User: A tryptophan sits on a helix of my target, the UPF0248 protein A7316_03630 from unclassified Candidatus Altiarchaeales, and a nanobody is modelled against it.

Target, possibly one domain of the protein: MGKIDFEKEVMEKDALNRIMWDPKLNPDDFEICYADRSELKRVNFSDIRVDGDFMVMGDKIIPVHRIRKIIRKGRVVWDKRRV

Starting nanobody: DVQLVESGGGLVQAGGSLRVSCAASGRTSSIYGMGWFRQAPGKEREFVAAIEWSGGSTYYADSVKGRFTISRDSAKNTVYLQMNSLKPEDTAVYYCAAKARYRRYGGSRGTYTSYWGQGTQVTVSS

Folding the sequences together gives this model.
């Protein structure tokens, strides 16, 4: 894997699991951009726990389907609205 | 802290099946998933399959989808990889991996740690 490409990760949780399991990726390099009510929020992947179909972040529990973008080292690598 | 022991490797004919297992012991409470990687001679170690503790979600490399099934013994920290329709290109050392996440006191960030077994040889003959 030379190029970081999340094109075949159609579902949000598939993308999250690639972050956790791809041996060429460091989870500490990733940020998750998600919809929280009327705001778009950004969190380091290292600050979340993936729990089935949810992300747990301190006292918040957010469904993974609210993820809008995944960012690696400042660059968007997965976008929910991509064609 | 975590020890992983693989078993079940061996020699099998192409088209055959084999089941490998991996048991985790030690400080297992922070494990969030386990999986399998493999390494053929002269190649980089590649992901094969993984299963999350929470929710039981499974993930597979494209090269093994439909042929391999990862499962977990819910009462134990043990995972299994059922390998069907084996091909010579599946020949490799299969490594069990466990992934753990530890929360730091006073910090907001977790620390991700991986543990590896010693590997078990799977050889698929034509």
């Amino acid at each position: 894997m030379g190029k970081i490409d999340f094109e075949k990760e159609v579902m949000e949780k598939d993308a999250l699991n690639r972050i956790m399991w791809d041996p060429k990726l460091n989870p500490d390099d990733f940020e998750i951009c998600y919809a929280d009510r009327s705001e778009l929020k950004r969190v380091n992947f290292s600050d979340i726990r993936v729990d089935g179909d949810f992300m747990v972040m301190g006292d918040k529990i957010i469904p993974v389907h609210r993820i809008r973008k995944i960012i690696r080292k400042g660059r968007v690598v997965w976008d929910k609205r991509r064609v | 802290d975590v020890q992983l022991v693989e078993s079940g490797g061996g020699l099998v004919q192409a088209g055959g099946s084999l089941r490998v297992s991996c048991a985790a012991s030690g400080r297992t409470s922070s494990i969030y998933g386990m999986g399998w990687f493999r390494q053929a001679p002269g190649k980089e170690r590649e992901f094969v399959a993984a299963i999350e503790w929470s929710g039981g979600s499974t993930y597979y490399a494209d090269s093994v989808k439909g042929r391999f099934t990862i499962s977990r013994d819910s009462a134990k920290n043990t995972v299994y990889l059922q390998m069907n329709s084996l091909k010579p290109e599946d020949t490799a050392v299969y490594y069990c991996a466990a992934k753990a996440r530890y929360r730091r006191y006073g910090g907001s960030r977790g620390t991700y740690t991986s543990y590896w077994g010693q590997g078990t040889q799977v050889t698929v003959s034509s």

How does the site look?

Reply: That tryptophan, the target's Trp21, meets the nanobody's Phe37, Phe47, Ala50 and Lys99. The nanobody's CDR3 loop also reaches the target around Phe45 to Ile48. Numbering runs sequentially along each chain, without an antibody scheme. All structures and binding outcomes here are computed, and none has been measured. Each mutant is compared with the working design, meaning the best so far.

User: The nanobody's Ala50, in CDR2, rests against the target's Trp21. What happens to binding if we go with A50F?

Reply: Predicted binding gets weaker, and the swap is dropped. The mutant has no reliable docking position, so its contacts are unknown. A phenyl ring may not fit where a methyl group did.

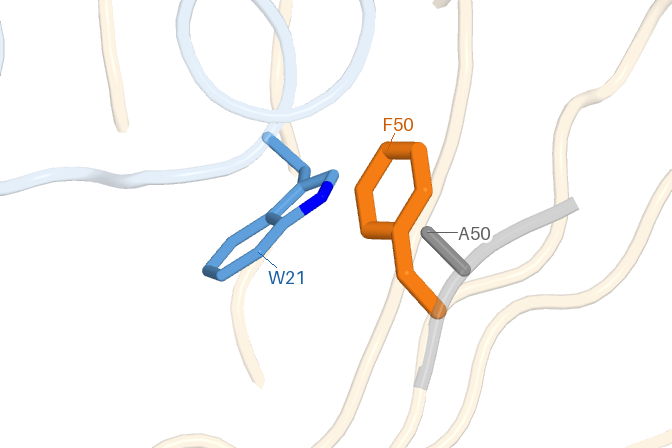
A50F beside the target's Trp21, with the old side chain gray, the new one orange and target residues blue. These views use one predicted model apiece and draw its polar contacts as dashes; the discussion ignores those that don't recur across predictions.

User: Gly33, in CDR1, only grazes the target's Trp21. If G33R were adopted, would it be worth keeping?

Reply: No, predicted binding declines. The complex cannot be placed with confidence. A long, charged side chain probably crowds a spot where glycine takes almost no room.

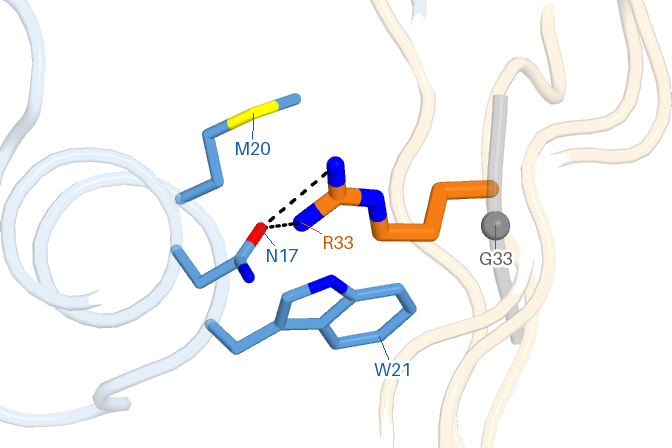
G33R with the target's Asn17, Met20 and Trp21.

User: Arg101, in CDR3, hydrogen-bonds to the target backbone at Ser46 and Ile48. I'm curious whether R101Y leaves the target bound more firmly.

Reply: Yes, more firmly in the prediction, so it becomes the working design. Tyr101 keeps the bond to Ser46 and lies against the target's Ser46, Ile48 and Arg49. The nanobody's Glu52 also gains a salt bridge with the target's Lys13. Tyrosine plausibly suits this spot by offering a broad ring while still donating a hydrogen bond.

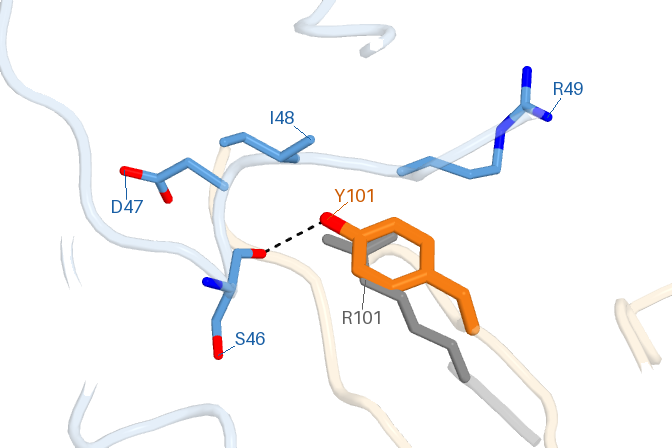
R101Y with the target's Ser46, Asp47, Ile48 and Arg49.

User: Ser108, in CDR3, brushes the target's Asp47. What's S108R likely to do to binding?

Reply: Likely nothing; the prediction is about level, and serine stays. Arg108 finds no lasting partner, and neighbouring Arg109 loses contact with the target's Asn44. A nearby acid evidently does not guarantee a salt bridge.

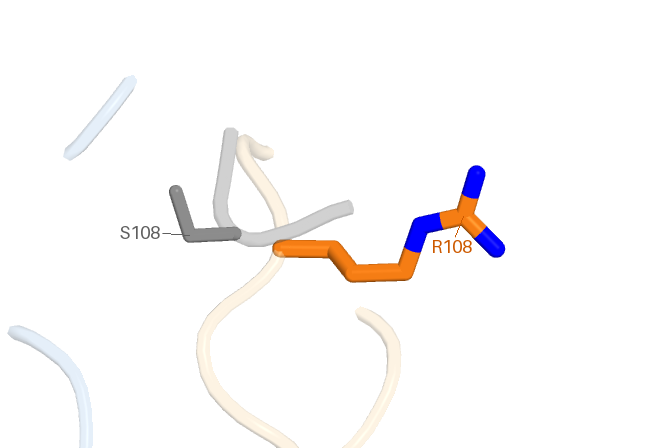
S108R, with no target residue close enough to be drawn.

User: Tyr32, in CDR1, leans on the target's Met20. Does the Y32W mutant bind more tightly than the working design?

Reply: Yes, it is predicted to bind far more tightly, and Y32W joins R101Y. Trp32 spans the target's Met20, Trp21 and Val50 and hydrogen-bonds to the Val50 backbone. The larger indole probably covers this nonpolar patch better, and its NH can serve a backbone carbonyl. The gain comes even though the nanobody's Glu52 now sits near the target's like-charged Asp51.

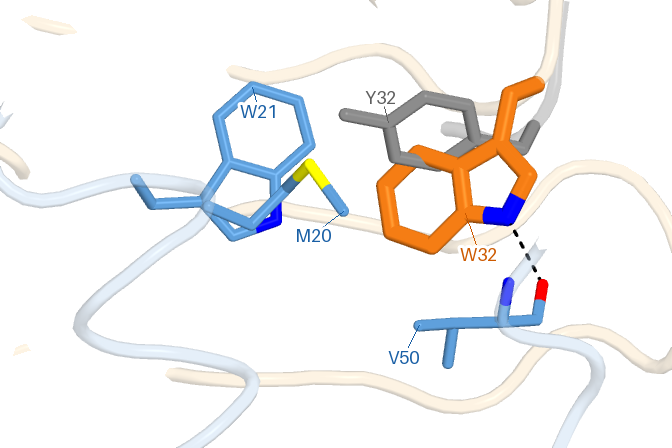
Y32W with the target's Met20, Trp21 and Val50.

User: Tyr112, in CDR3, now contacts the target's Met20 and Phe45 and hydrogen-bonds to the backbone of Ile48 and Val50. Does Y112F bind the target more tightly?

Reply: No, predicted binding is far weaker, so tyrosine stays. No dependable arrangement of the complex emerges. Phenylalanine lacks only the hydroxyl, which suggests that group helps seat the loop in this design, though there are no new contacts to check.

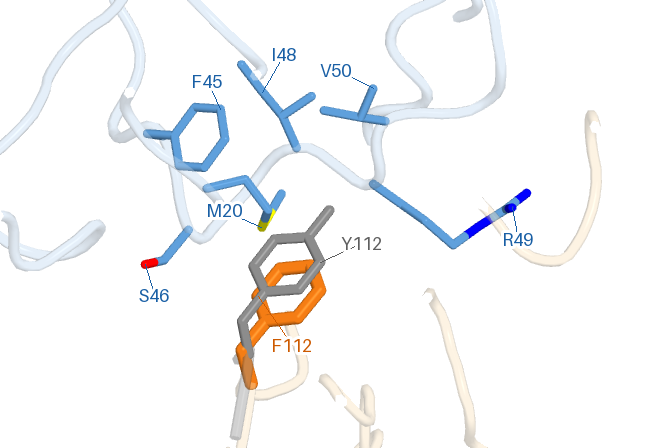
Y112F laid onto the earlier design's pose, with the target's Met20, Phe45, Ile48 and Val50.

User: Lys99, in CDR3, lies along the target's Met20 and Trp21 and hydrogen-bonds to the Met20 backbone. What happens if we go with K99N?

Reply: Predicted binding gets much weaker, and the swap is discarded. The model settles on no trustworthy binding mode. Lysine offers a long hydrocarbon stem with a donor at its tip, and asparagine is probably too short to do both jobs.

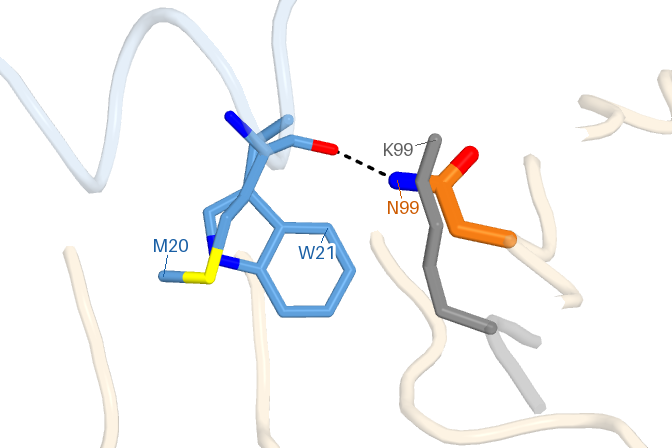
K99N with the target's Met20 and Trp21.

User: Back to Ala50, against the target's Trp21. Would A50L be worth keeping?

Reply: No, predicted binding declines sharply. Leu50 touches the target's Asn17 and Trp21, but the nanobody's Phe47 loses Trp21 and its Phe37 loses Pro23. Moving the nanobody's Glu52 away from the target's Asp51 does not compensate. The extra bulk seems to push these framework rings off the target.

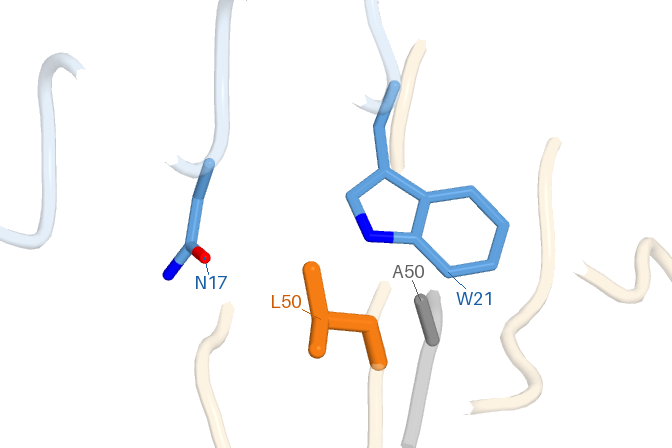
A50L with the target's Asn17 and Trp21.

User: Tyr59, in CDR2, sits against the target's Asn17 and Trp21. Does Y59L leave the target held more firmly?

Reply: No, about as firmly in the prediction, so the working design is unchanged. Leu59 keeps Asn17 and gives up Trp21, which suggests that this particular contact with the tryptophan contributes little.

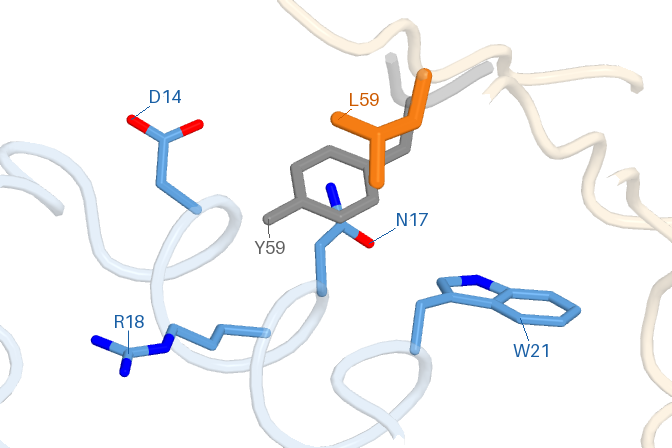
Y59L with the target's Asp14, Asn17, Arg18 and Trp21.

User: Tyr101 bonds to the target's Ser46 backbone and rests on Ile48 and Arg49. What's Y101V likely to do?

Reply: Likely diminish binding greatly, by the prediction, so it is set aside. Val101 hardly reaches Ser46. The nanobody's Tyr112 picks up contact with that serine, but its Trp32 loses the target's Trp21 and Val50, hydrogen bond included. A short side chain without a donor apparently lets the interface shift well beyond the swapped position.

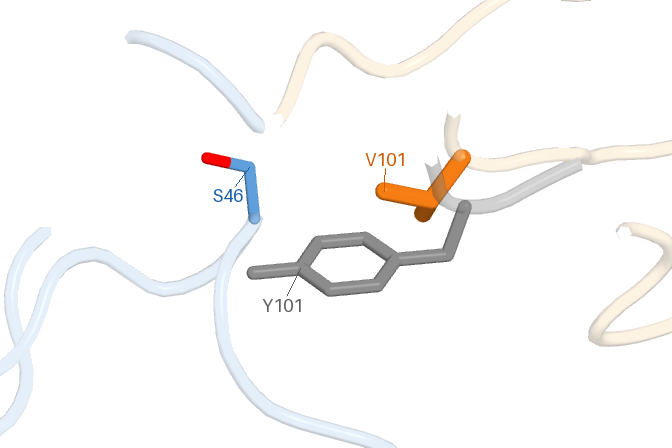
Y101V near the target's Ser46, with the old binder laid onto the new pose.

User: Gly110, in CDR3, now makes only glancing contact with the target's Ser46. Does the G110R mutant bind more tightly?

Reply: Yes, more tightly as modelled, and it is carried forward with Y32W/R101Y. Arg110 also just skims Ser46, so the contacts do not explain the gain. Replacing glycine might stiffen the loop, but that is conjecture.

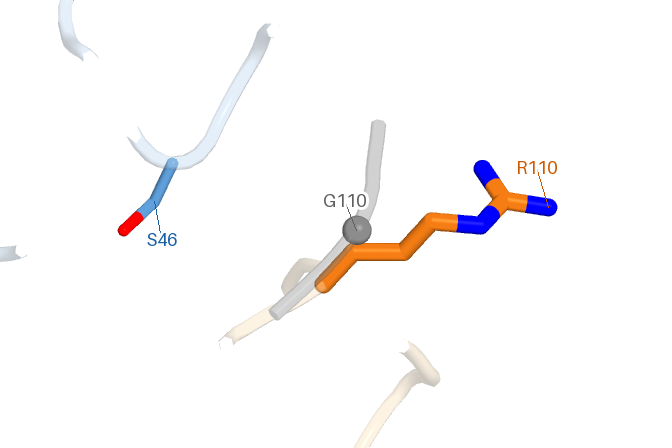
G110R with the target's Ser46.

User: Trp32 covers the target's Met20, Trp21 and Val50 and bonds to the Val50 backbone. Compared with the working design, does W32S bind more tightly?

Reply: No, predicted binding is far weaker, and tryptophan stays. Ser32 makes no persistent contact, and the salt bridge from the nanobody's Glu52 to the target's Lys13 disappears. Serine can hydrogen-bond, but presumably lacks the reach and nonpolar surface needed here.

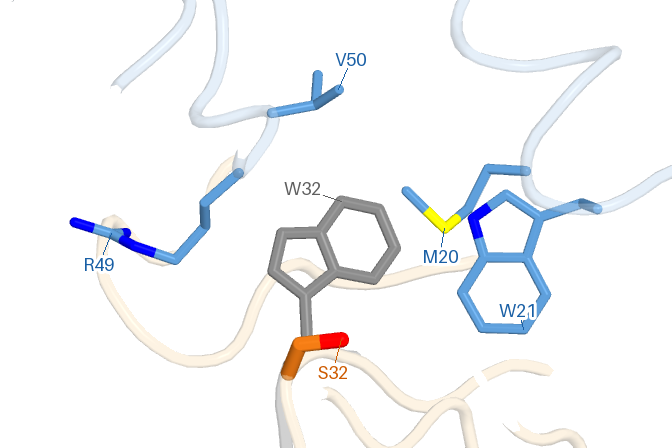
W32S with the target's Met20, Trp21, Arg49 and Val50.

User: Ala50 still touches the target's Trp21. What happens with A50L now that Arg110 is present?

Reply: Predicted binding again gets much weaker, so alanine stays. Leu50 contacts Trp21, and the nanobody's Tyr59 gains the target's Lys13, but its Phe47 once more loses Trp21. Together with A50F, this points to a space that needs a small side chain.

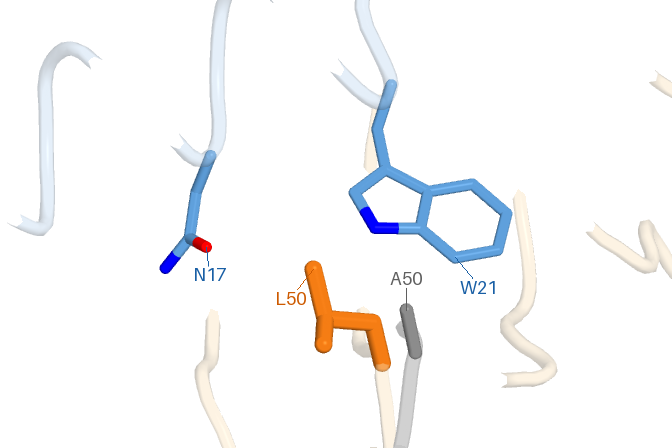
A50L with the target's Asn17 and Trp21.

User: Tyr101 currently bonds to the target's Ser46 backbone and leans on Arg49. If Y101F were adopted, would it be worth keeping?

Reply: No, predicted binding falls steeply. Phe101 loses both interactions and only brushes the target's Ile48. The hydroxyl probably holds the ring in place. That fits the whole series, since arginine and tyrosine can donate to the target backbone, while valine and phenylalanine side chains cannot.

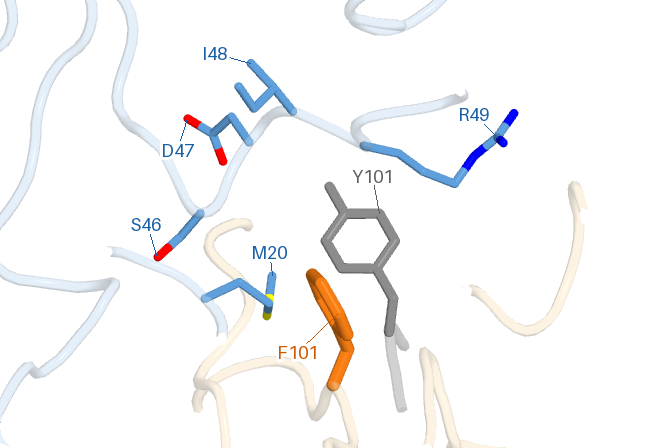
Y101F with the target's Ser46, Asp47, Ile48 and Arg49.

User: Trp32 still spans the target's Met20, Trp21 and Val50, with its backbone bond to Val50. I'm curious whether W32Y, restoring the starting residue, binds more firmly.

Reply: No, far less firmly in the prediction, and it is not kept. The mutant's placement is too uncertain to read contacts from. Tyrosine reached only Met20 in earlier designs, so the indole's size and shape seem to matter beyond being aromatic.

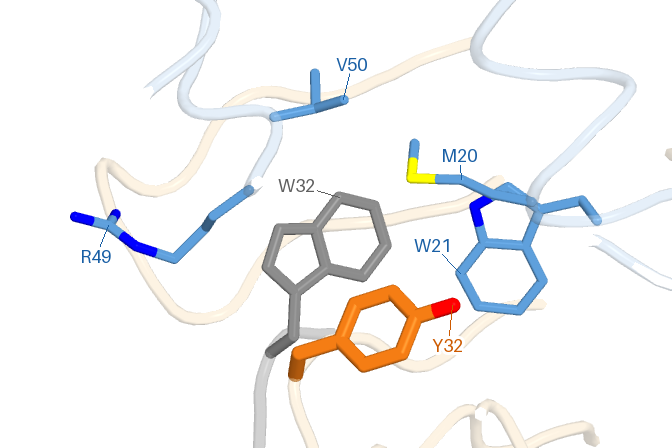
W32Y with the target's Met20, Trp21, Arg49 and Val50.

User: Tyr112 still contacts the target's Met20 and Phe45 and bonds to the Ile48 and Val50 backbone. What's Y112F likely to do with Arg110 present?

Reply: Likely nothing; predicted binding is roughly unchanged, and tyrosine stays. Phe112 lacks those bonds but touches the target's Met20, Pro27, Phe45 and Ser46. The nanobody's Trp32 trades Trp21 and Val50 for Asn17, while its Ser54 gains a bond to the Val50 backbone and nestles against Asp51. This rearrangement may offset the missing hydroxyl, whose value seems to depend on context. The contacts do not show why Arg110 would allow it.

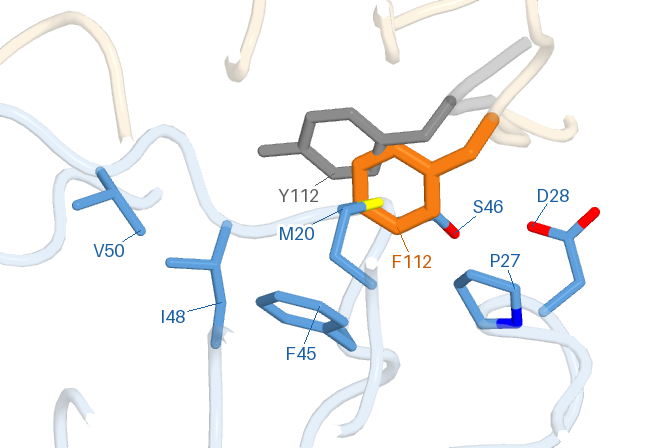
Y112F with the target's Met20, Pro27, Phe45, Ser46, Ile48 and Val50.

User: Which design comes out best?

Reply: Y32W/R101Y/G110R, which has a confidently modelled interface and is predicted to bind far better than the starting nanobody.

Its sequence: DVQLVESGGGLVQAGGSLRVSCAASGRTSSIWGMGWFRQAPGKEREFVAAIEWSGGSTYYADSVKGRFTISRDSAKNTVYLQMNSLKPEDTAVYYCAAKAYYRRYGGSRRTYTSYWGQGTQVTVSS

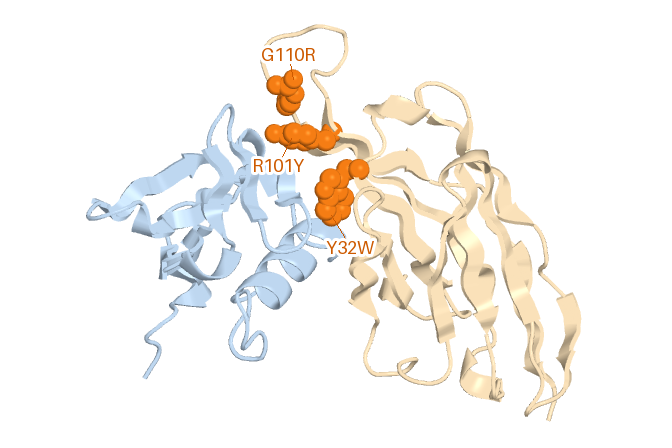
The final complex, with the target pale blue, the nanobody pale orange and side chains that differ from the start as orange spheres.

User: What does this target want from a binder?

Reply: The predictions favor enclosing the target's Met20 and Trp21 while hydrogen-bonding to its backbone. On the nanobody, that means a large indole at 32, a long donor such as Lys99, and a small Ala50 that leaves room for Phe37 and Phe47. Position 101 does best with tyrosine, combining a ring with a donor for the target's Ser46 backbone. Tyrosine is also the safer choice at 112, and arginine is favored at 110 for unclear reasons.

Around this core, the nanobody's Glu44, Glu52 and Ser54 pair with the target's Lys24, Lys13 and Asp51 respectively, though no swap tests them. Leucine at 59 and arginine at 108 make little difference. The predictions argue against bulk at 33 or 50, smaller residues at 32 or 99, and losing the hydrogen-bond donor at 101.